Shaping an antibody against a YbaB/EbfC family protein

The target was a nucleoid-associated protein of the YbaB/EbfC family, from Micromonosporaceae. Its site combined strands and adjoining loops with a polar helical face.

Target sequence: MATATDAMSDRIQELRVTVADGNGLVEVTIDSVGALVDLRLGQRVQRVAPDVVARTIMTTIALAKRQLADHAQEIIGDTLGTDSPAARAIAERVGQQLRDADPAAGDQGEQYGR

Starting antibody Fv: VH: QVQLQESGPGLVKPSETLSLTCTVSGGSISYYYWSWIRQPPGKGLEWIGYINSGGNANYNPSLKSRVTISVDTSKKQFSLKLSSVTAADTAVYYCARLYNYSRSLPFDIWGQGTMVTVSS VL: QSALTQPASVSGSPGQSITISCTGTSSDIDDIDYVSWYQQHPGKAPKFMIYDVSKRASGVSNRFSGSKSGNTASLTISGLQAEDEADYYCSSRGSFMRIAFGGGTKLTVL

A model of the two together, with the target as the first chain:
Amino acid sequence: MATATDAMSDRIQELRVTVADGNGLVEVTIDSVGALVDLRLGQRVQRVAPDVVARTIMTTIALAKRQLADHAQEIIGDTLGTDSPAARAIAERVGQQLRDADPAAGDQGEQYGR
Amino acid sequence: QVQLQESGPGLVKPSETLSLTCTVSGGSISYYYWSWIRQPPGKGLEWIGYINSGGNANYNPSLKSRVTISVDTSKKQFSLKLSSVTAADTAVYYCARLYNYSRSLPFDIWGQGTMVTVSS
Amino acid sequence: QSALTQPASVSGSPGQSITISCTGTSSDIDDIDYVSWYQQHPGKAPKFMIYDVSKRASGVSNRFSGSKSGNTASLTISGLQAEDEADYYCSSRGSFMRIAFGGGTKLTVL
Repeated sequence: MATATDAMSDRIQELRVTVADGNGLVEVTIDSVGALVDLRLGQRVQRVAPDVVARTIMTTIALAKRQLADHAQEIIGDTLGTDSPAARAIAERVGQQLRDADPAAGDQGEQYGR
Repeated sequence: QVQLQESGPGLVKPSETLSLTCTVSGGSISYYYWSWIRQPPGKGLEWIGYINSGGNANYNPSLKSRVTISVDTSKKQFSLKLSSVTAADTAVYYCARLYNYSRSLPFDIWGQGTMVTVSS
Repeated sequence: QSALTQPASVSGSPGQSITISCTGTSSDIDDIDYVSWYQQHPGKAPKFMIYDVSKRASGVSNRFSGSKSGNTASLTISGLQAEDEADYYCSSRGSFMRIAFGGGTKLTVL
């Protein structure tokens, strides 16, 4: 139990998430706490208004944070089992921290699921 | 345990469209990129492209004019269409999961591969 | 032409260490900073071995290690065993999650 929990924690702390937008403008990489560690802009940004690029960066970061939270839940479930109360509590805490740190995603999930 | 399985015709005539399907089992199709890679006999690996569950795709520039990748999330499947094939498109075709929870973007899970021969 | 260059073949004897190199060009889409490695036995699909230069995939022996110096990534196999005889591929990401593979290296265990 303790060894599996230590390995799980190490695996989550080492996570990086890389996501690109659907239009070839922006690619971001975030670390396990949601900090931006890489940002790449495509040449297509030269044909787009700067505020569109800025919004695309922010929404791409938000998507990366959601994917990080969901993948952390997969790792926790794979390690401790989906029925473990401890695993559920840890996964919920991690997911909430990432969603709370993301203003664009902190609103309503229905904007993605219409 | 997540598994990937390719399916489709093993023989395609020149100038026709190669069409393959990959079925994802034992896990979610969401939150990953799903990829096609091919390997001509005796040669190296060539990345074709990928797609995520939202339909966002990216393709190898050398193939982009002939390639379409699509996803059906309800069936947990994604597909490859490669148009106007020639003998040069003869290869083993793999589907693979792109592990985008890293900086190097490896393919962490592979199907067994399916041989597609382009011949008249 | 591959953007990643690997030697066509390397060889070693059981118990020895060998190194397979993967070199990018510095002028283009190469980003050798974040390299992955795969092992492929004949007739089999590639097996995911190393990502992010030096991190081992789950279940991969610590005999396999990755490193980088300048524009060259290296896969080192220590304690060479007969089952290590296979083809080895590096990969790297370019801009916008485009992927490039090296040409492959055939490892022969003598």

Residues are numbered sequentially along each chain, not by an antibody scheme. All structures and outcomes here were predictions, with no measurements behind them.

Initially, CDR-H3 paired its backbone with target R16 and T18, while heavy-chain tyrosines met the helix around target H71. CDR-L3 covered the strands around target E27. Each candidate was made from, and compared with, the best design so far, called the reference.

With heavy-chain Y33I, in CDR-H1, computed binding went down. The tyrosine had only brushed target T18, V19 and A20, and isoleucine held no lasting contact. Heavy-chain N100 and S102 also lost hydrogen bonds to the target backbone, suggesting that the tyrosine helped position CDR-H3.

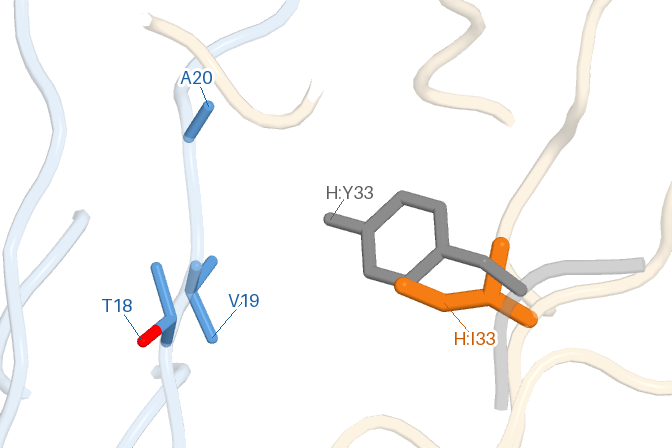
Heavy-chain Y33I beside target T18, V19 and A20, with the old side chain gray, the new one orange and target residues blue. Each close-up shows one of several predicted models, with close polar atoms joined by dashes; the discussion ignores those that don't recur across predictions.

Heavy-chain Y33L made the antibody far less likely to bind, by the model. No reliable arrangement of the complex emerged. Neither aliphatic side chain could stand in for tyrosine, so hydrophobicity alone was apparently not enough here.

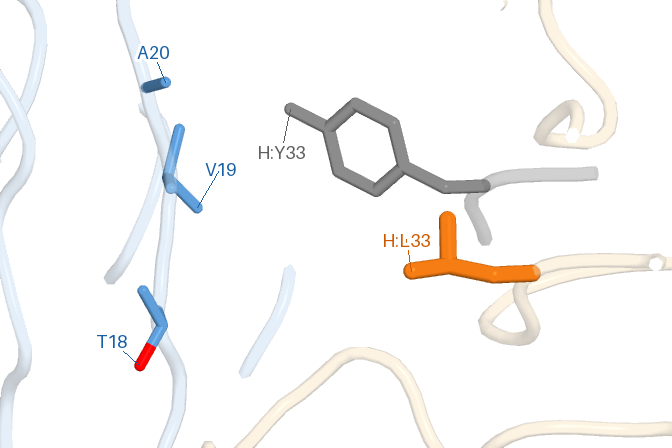
Heavy-chain Y33L beside target T18, V19 and A20.

Light-chain F96I, in CDR-L3, sent computed binding up and became the reference. Isoleucine gave up target L25 but still lay against G24, V26, E27, L41 and G42, and its backbone stayed hydrogen-bonded to E27. A compact branched group may have fitted this surface better than a ring, even though heavy-chain Y99 lost packing and light-chain K55 lost a hydrogen bond.

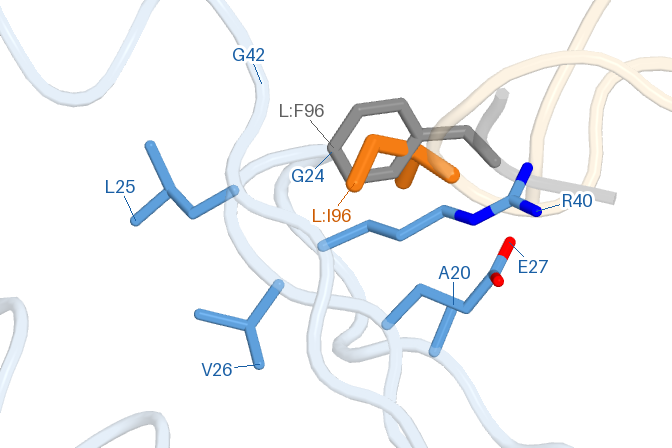
Light-chain F96I among target G24, L25, V26, E27 and G42.

The candidate carrying heavy-chain S102Q, in CDR-H3, was less likely to bind, by the model. Serine's backbone had bonded to target T18, whereas glutamine merely grazed R16 and T18. The longer side chain may have disturbed the close approach that backbone pairing needs.

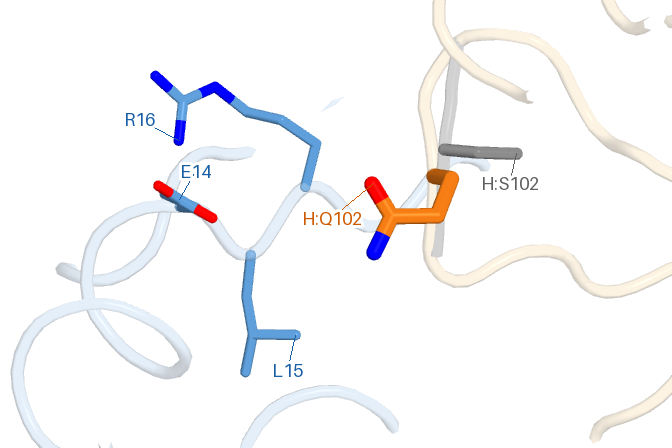
Heavy-chain S102Q near target E14, L15 and R16.

When heavy-chain Y32Q and L105N were combined, computed binding fell steeply. The tyrosine had hydrogen-bonded to target E74 and the leucine had rested on T18. The new complex could not be placed with confidence, and neither replacement could be blamed separately.

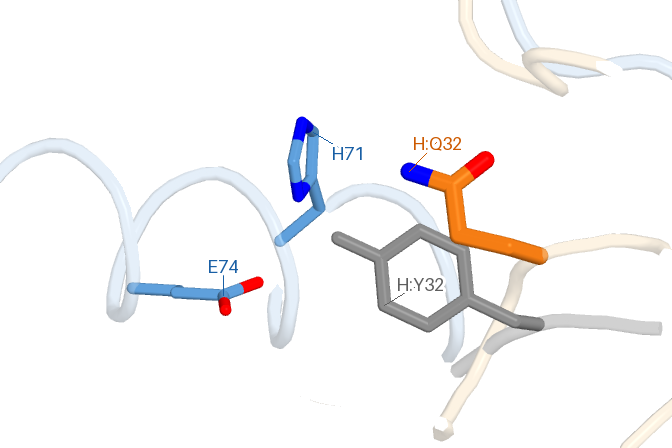
Heavy-chain Y32Q near target H71 and E74.

The candidate carrying heavy-chain S102T was more likely to bind, by the model, and became the reference. Like glutamine, threonine lost the backbone bond to target T18 and only grazed R16 and T18, so its own contacts did not explain the gain. Heavy-chain Y32 and Y99 gained packing against the target helix, although light-chain R93 lost its salt bridge to target D38. Threonine's branch near the backbone may have favored a useful loop shape.

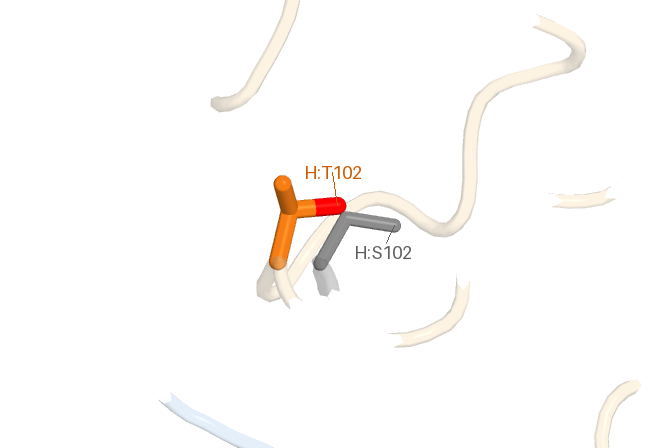
Heavy-chain S102T, with no target residue close enough to draw.

Heavy-chain G54E came with light-chain R93K, and computed binding went up, so both were carried forward. In CDR-H2, the glutamate exchanged glycine's faint contact with target G113 for a faint one with L63. In CDR-L3, lysine kept arginine's salt bridge to target E27 and added packing there, while remaining near the positive R40. Heavy-chain T102 also gained backbone bonds to target R16 and T18. Lysine plausibly suited this mixed-charge patch, but the credit could not be divided.

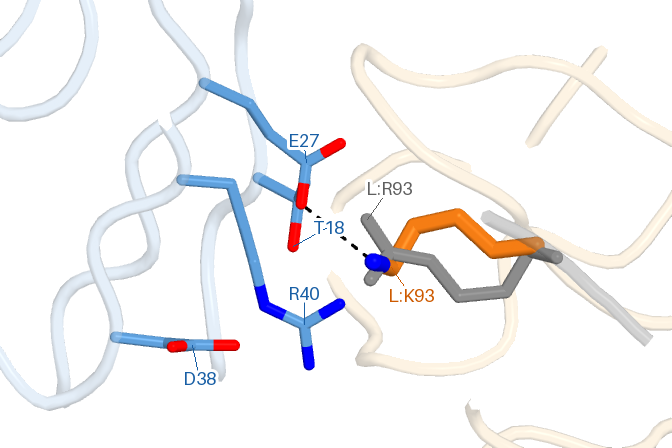
Light-chain R93K among target T18, E27, D38 and R40.

Pairing heavy-chain N56L with light-chain M97S drove computed binding sharply down. Asparagine had packed against target G22, which leucine scarcely reached. Methionine had spanned target T18, V19, A20 and E27, with a backbone bond to E27, while serine only skimmed A20 and E27. Neighboring light-chain I96 lost its backbone bond too, and new hydrogen bonds elsewhere did not compensate.

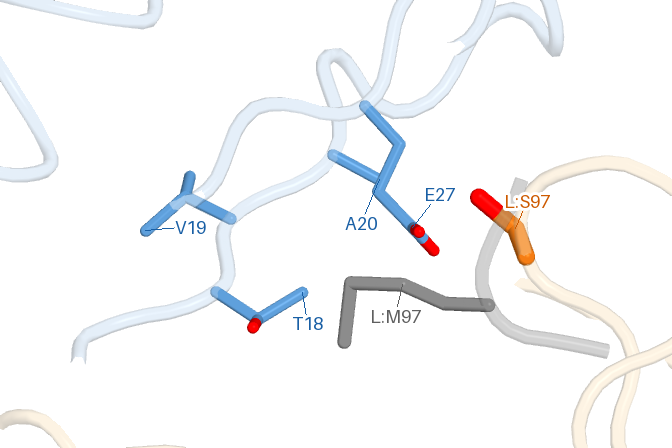
Light-chain M97S beside target T18, V19, A20 and E27.

Heavy-chain Y33F and Y99L together left the antibody much less likely to bind, by the model. Phenylalanine packed on target V19 more closely than tyrosine had, but leucine lost both the hydrogen bond and the packing with target H71. The antibody also shifted on the target, so the cost may have extended beyond either position.

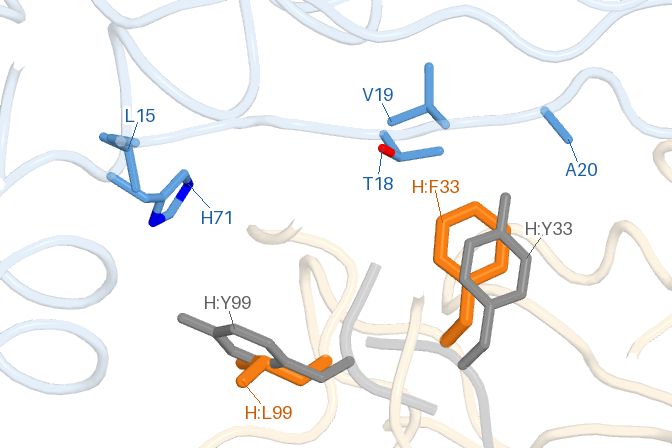
Heavy-chain Y33F and Y99L with target T18, V19, A20 and H71.

After heavy-chain S30R, computed binding stayed about level, and the reference was kept. Neither serine nor arginine engaged the target steadily from this CDR-H1 position. Nearby heavy-chain Y31 gained a hydrogen bond to target D70, without evident benefit.

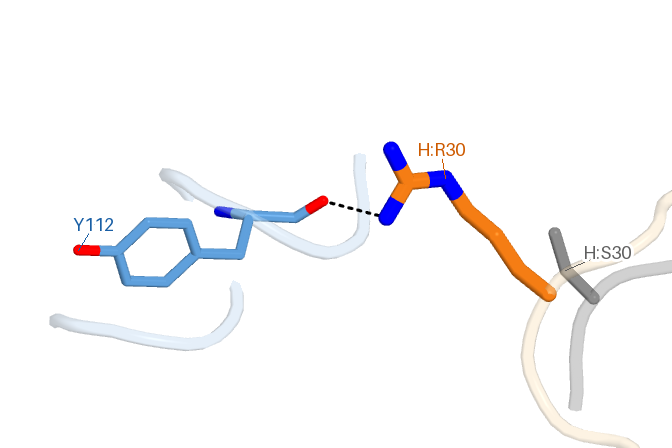
Heavy-chain S30R with target Y112.

Heavy-chain Y31V plus Y99F lowered computed binding. Valine preserved the packing against target D70, but phenylalanine, lacking tyrosine's hydroxyl, lost the hydrogen bond to target H71 and hardly touched it. That hydroxyl may have held the ring against the histidine, though the paired replacement left this uncertain.

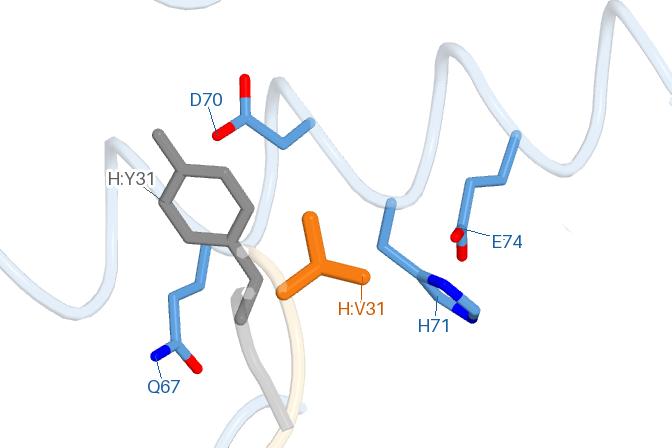
Heavy-chain Y31V beside target Q67, D70, H71 and E74.

With light-chain Y34R and I96Q, the candidate was far less likely to bind, by the model. In CDR-L1, where tyrosine had brushed target R40, arginine formed a salt bridge with E27 but brought a like charge close to R40. Glutamine retained only target G42 from isoleucine's broad footprint and lost the backbone bond to E27. Repulsion and lost nonpolar packing could both have contributed.

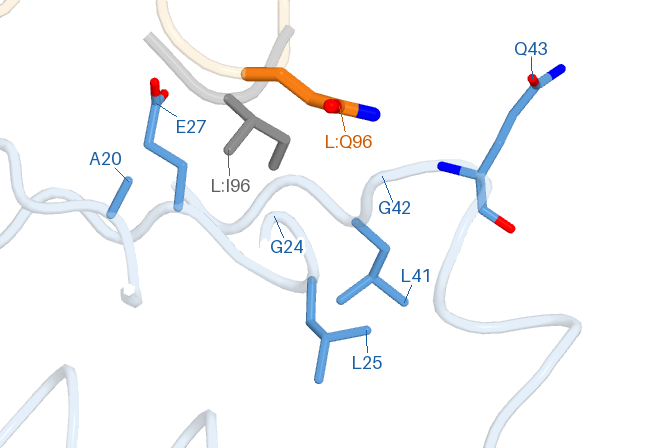
Light-chain I96Q among target G24, E27, L41 and G42.

Heavy-chain Y99N joined light-chain M97N, and computed binding dropped. The heavy-chain asparagine lost tyrosine's hold on target H71. The light-chain asparagine traded methionine's strand packing and bond to target E27 for a hydrogen bond to the backbone of D21. Short amides seemingly could not cover the same surfaces.

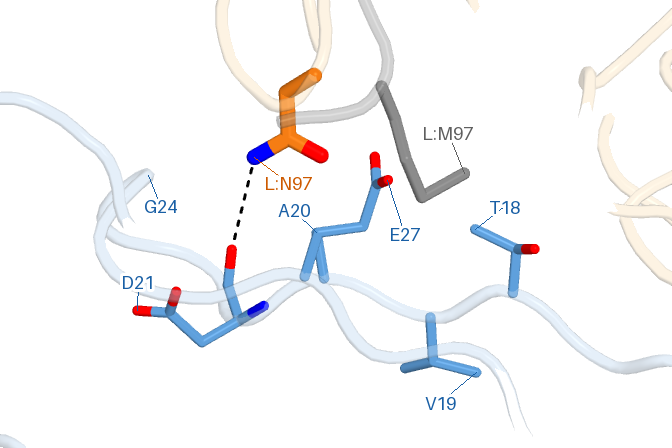
Light-chain M97N near target T18, A20, D21 and E27.

Heavy-chain Y32H with light-chain M97H made binding much less likely, by the model. The reference had used the tyrosine to hydrogen-bond with target H71 and E74, and the methionine to cover the strands. No dependable structure resulted, so new contacts could not explain the loss.

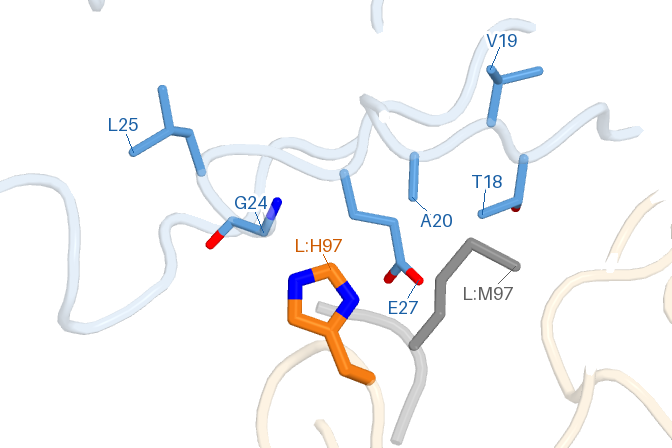
Light-chain M97H near target T18, V19, A20 and E27.

For heavy-chain N56S and light-chain I96E, computed binding went down. Serine still met target G22 as asparagine had. Glutamate abandoned most of isoleucine's patch, touching target G42 and Q43 and bonding to the backbone of Q43 as the antibody shifted. A charged group was probably costly to bury where isoleucine had sat.

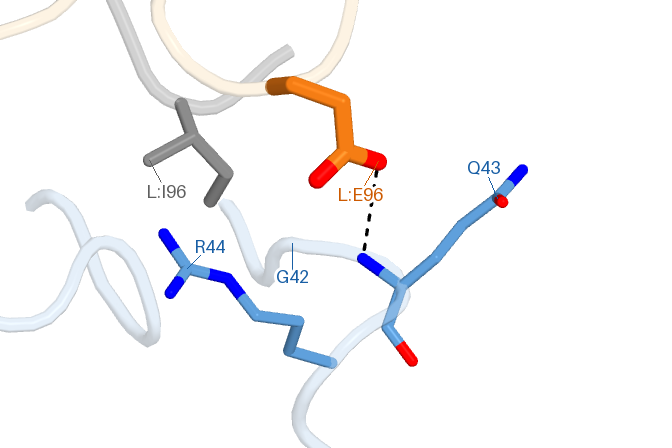
Light-chain I96E near target G42, Q43 and R44, with the old binder laid onto the new pose.

Light-chain Y34F and K93N gave a candidate less likely to bind, by the model. Phenylalanine brushed target R40 just as tyrosine had. Asparagine replaced lysine's salt bridge and packing at target E27 with a hydrogen bond, making the lost charge pairing the likelier, though unproven, cause.

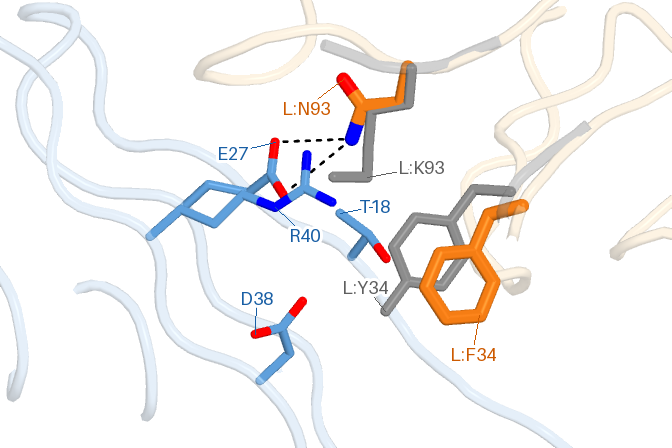
Light-chain K93N and Y34F with target T18, E27, D38 and R40.

Light-chain M97S, made alone, brought computed binding far down. Serine again made only glancing contacts where methionine had covered target T18, V19, A20 and E27, and light-chain positions 96 and 97 both lost their backbone bonds to E27. This replacement was thus sufficient for a large loss without heavy-chain N56L. Methionine's long, flexible, nonpolar side chain probably seated the whole loop tip.

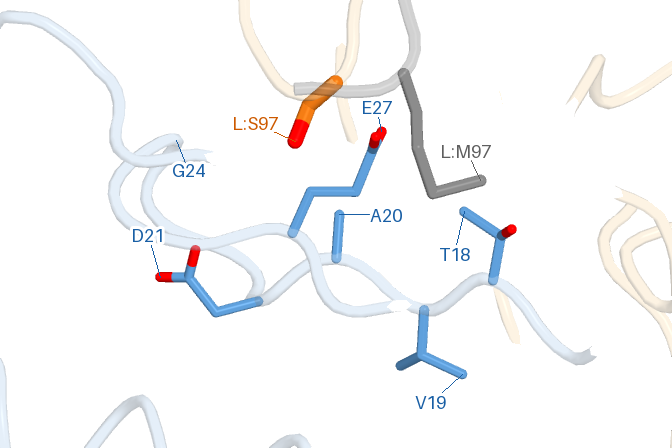
Light-chain M97S among target T18, V19, A20, D21, G24 and E27.

The best design carried heavy-chain G54E and S102T with light-chain R93K and F96I. By the model, it was far more likely to bind than the starting antibody, and its interface was predicted with confidence.

Final sequence: VH: QVQLQESGPGLVKPSETLSLTCTVSGGSISYYYWSWIRQPPGKGLEWIGYINSEGNANYNPSLKSRVTISVDTSKKQFSLKLSSVTAADTAVYYCARLYNYTRSLPFDIWGQGTMVTVSS VL: QSALTQPASVSGSPGQSITISCTGTSSDIDDIDYVSWYQQHPGKAPKFMIYDVSKRASGVSNRFSGSKSGNTASLTISGLQAEDEADYYCSSKGSIMRIAFGGGTKLTVL

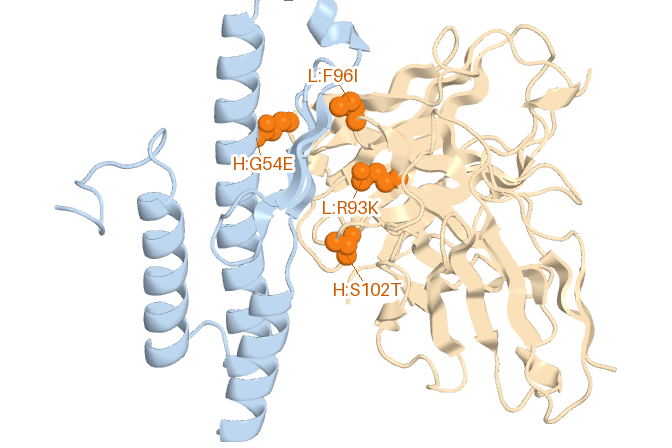
The whole final complex, with the target pale blue, the binder pale orange and side chains that differ from the start as orange spheres.

On this target's strands, the predictions favored a nonpolar CDR-L3 tip, with compact isoleucine at light-chain 96 and methionine at 97, both offering backbone bonds to target E27. A positive residue at light-chain 93 complemented that glutamate. In CDR-H3, they favored backbone pairing with target R16 and T18 through heavy-chain N100 and a small, branched threonine at 102. At the helix, the preferred designs kept heavy-chain tyrosines 32, 99 and 101, supplying rings and hydroxyls around target H71.

The predictions argued against aliphatic replacements for heavy-chain Y33, despite its slight contact, and against glutamine at heavy-chain 102 or serine at light-chain 97. Less directly, paired replacements warned against other polar or charged groups at light-chain 96 and 97, and against removing the tyrosines that hydrogen-bonded to the target helix.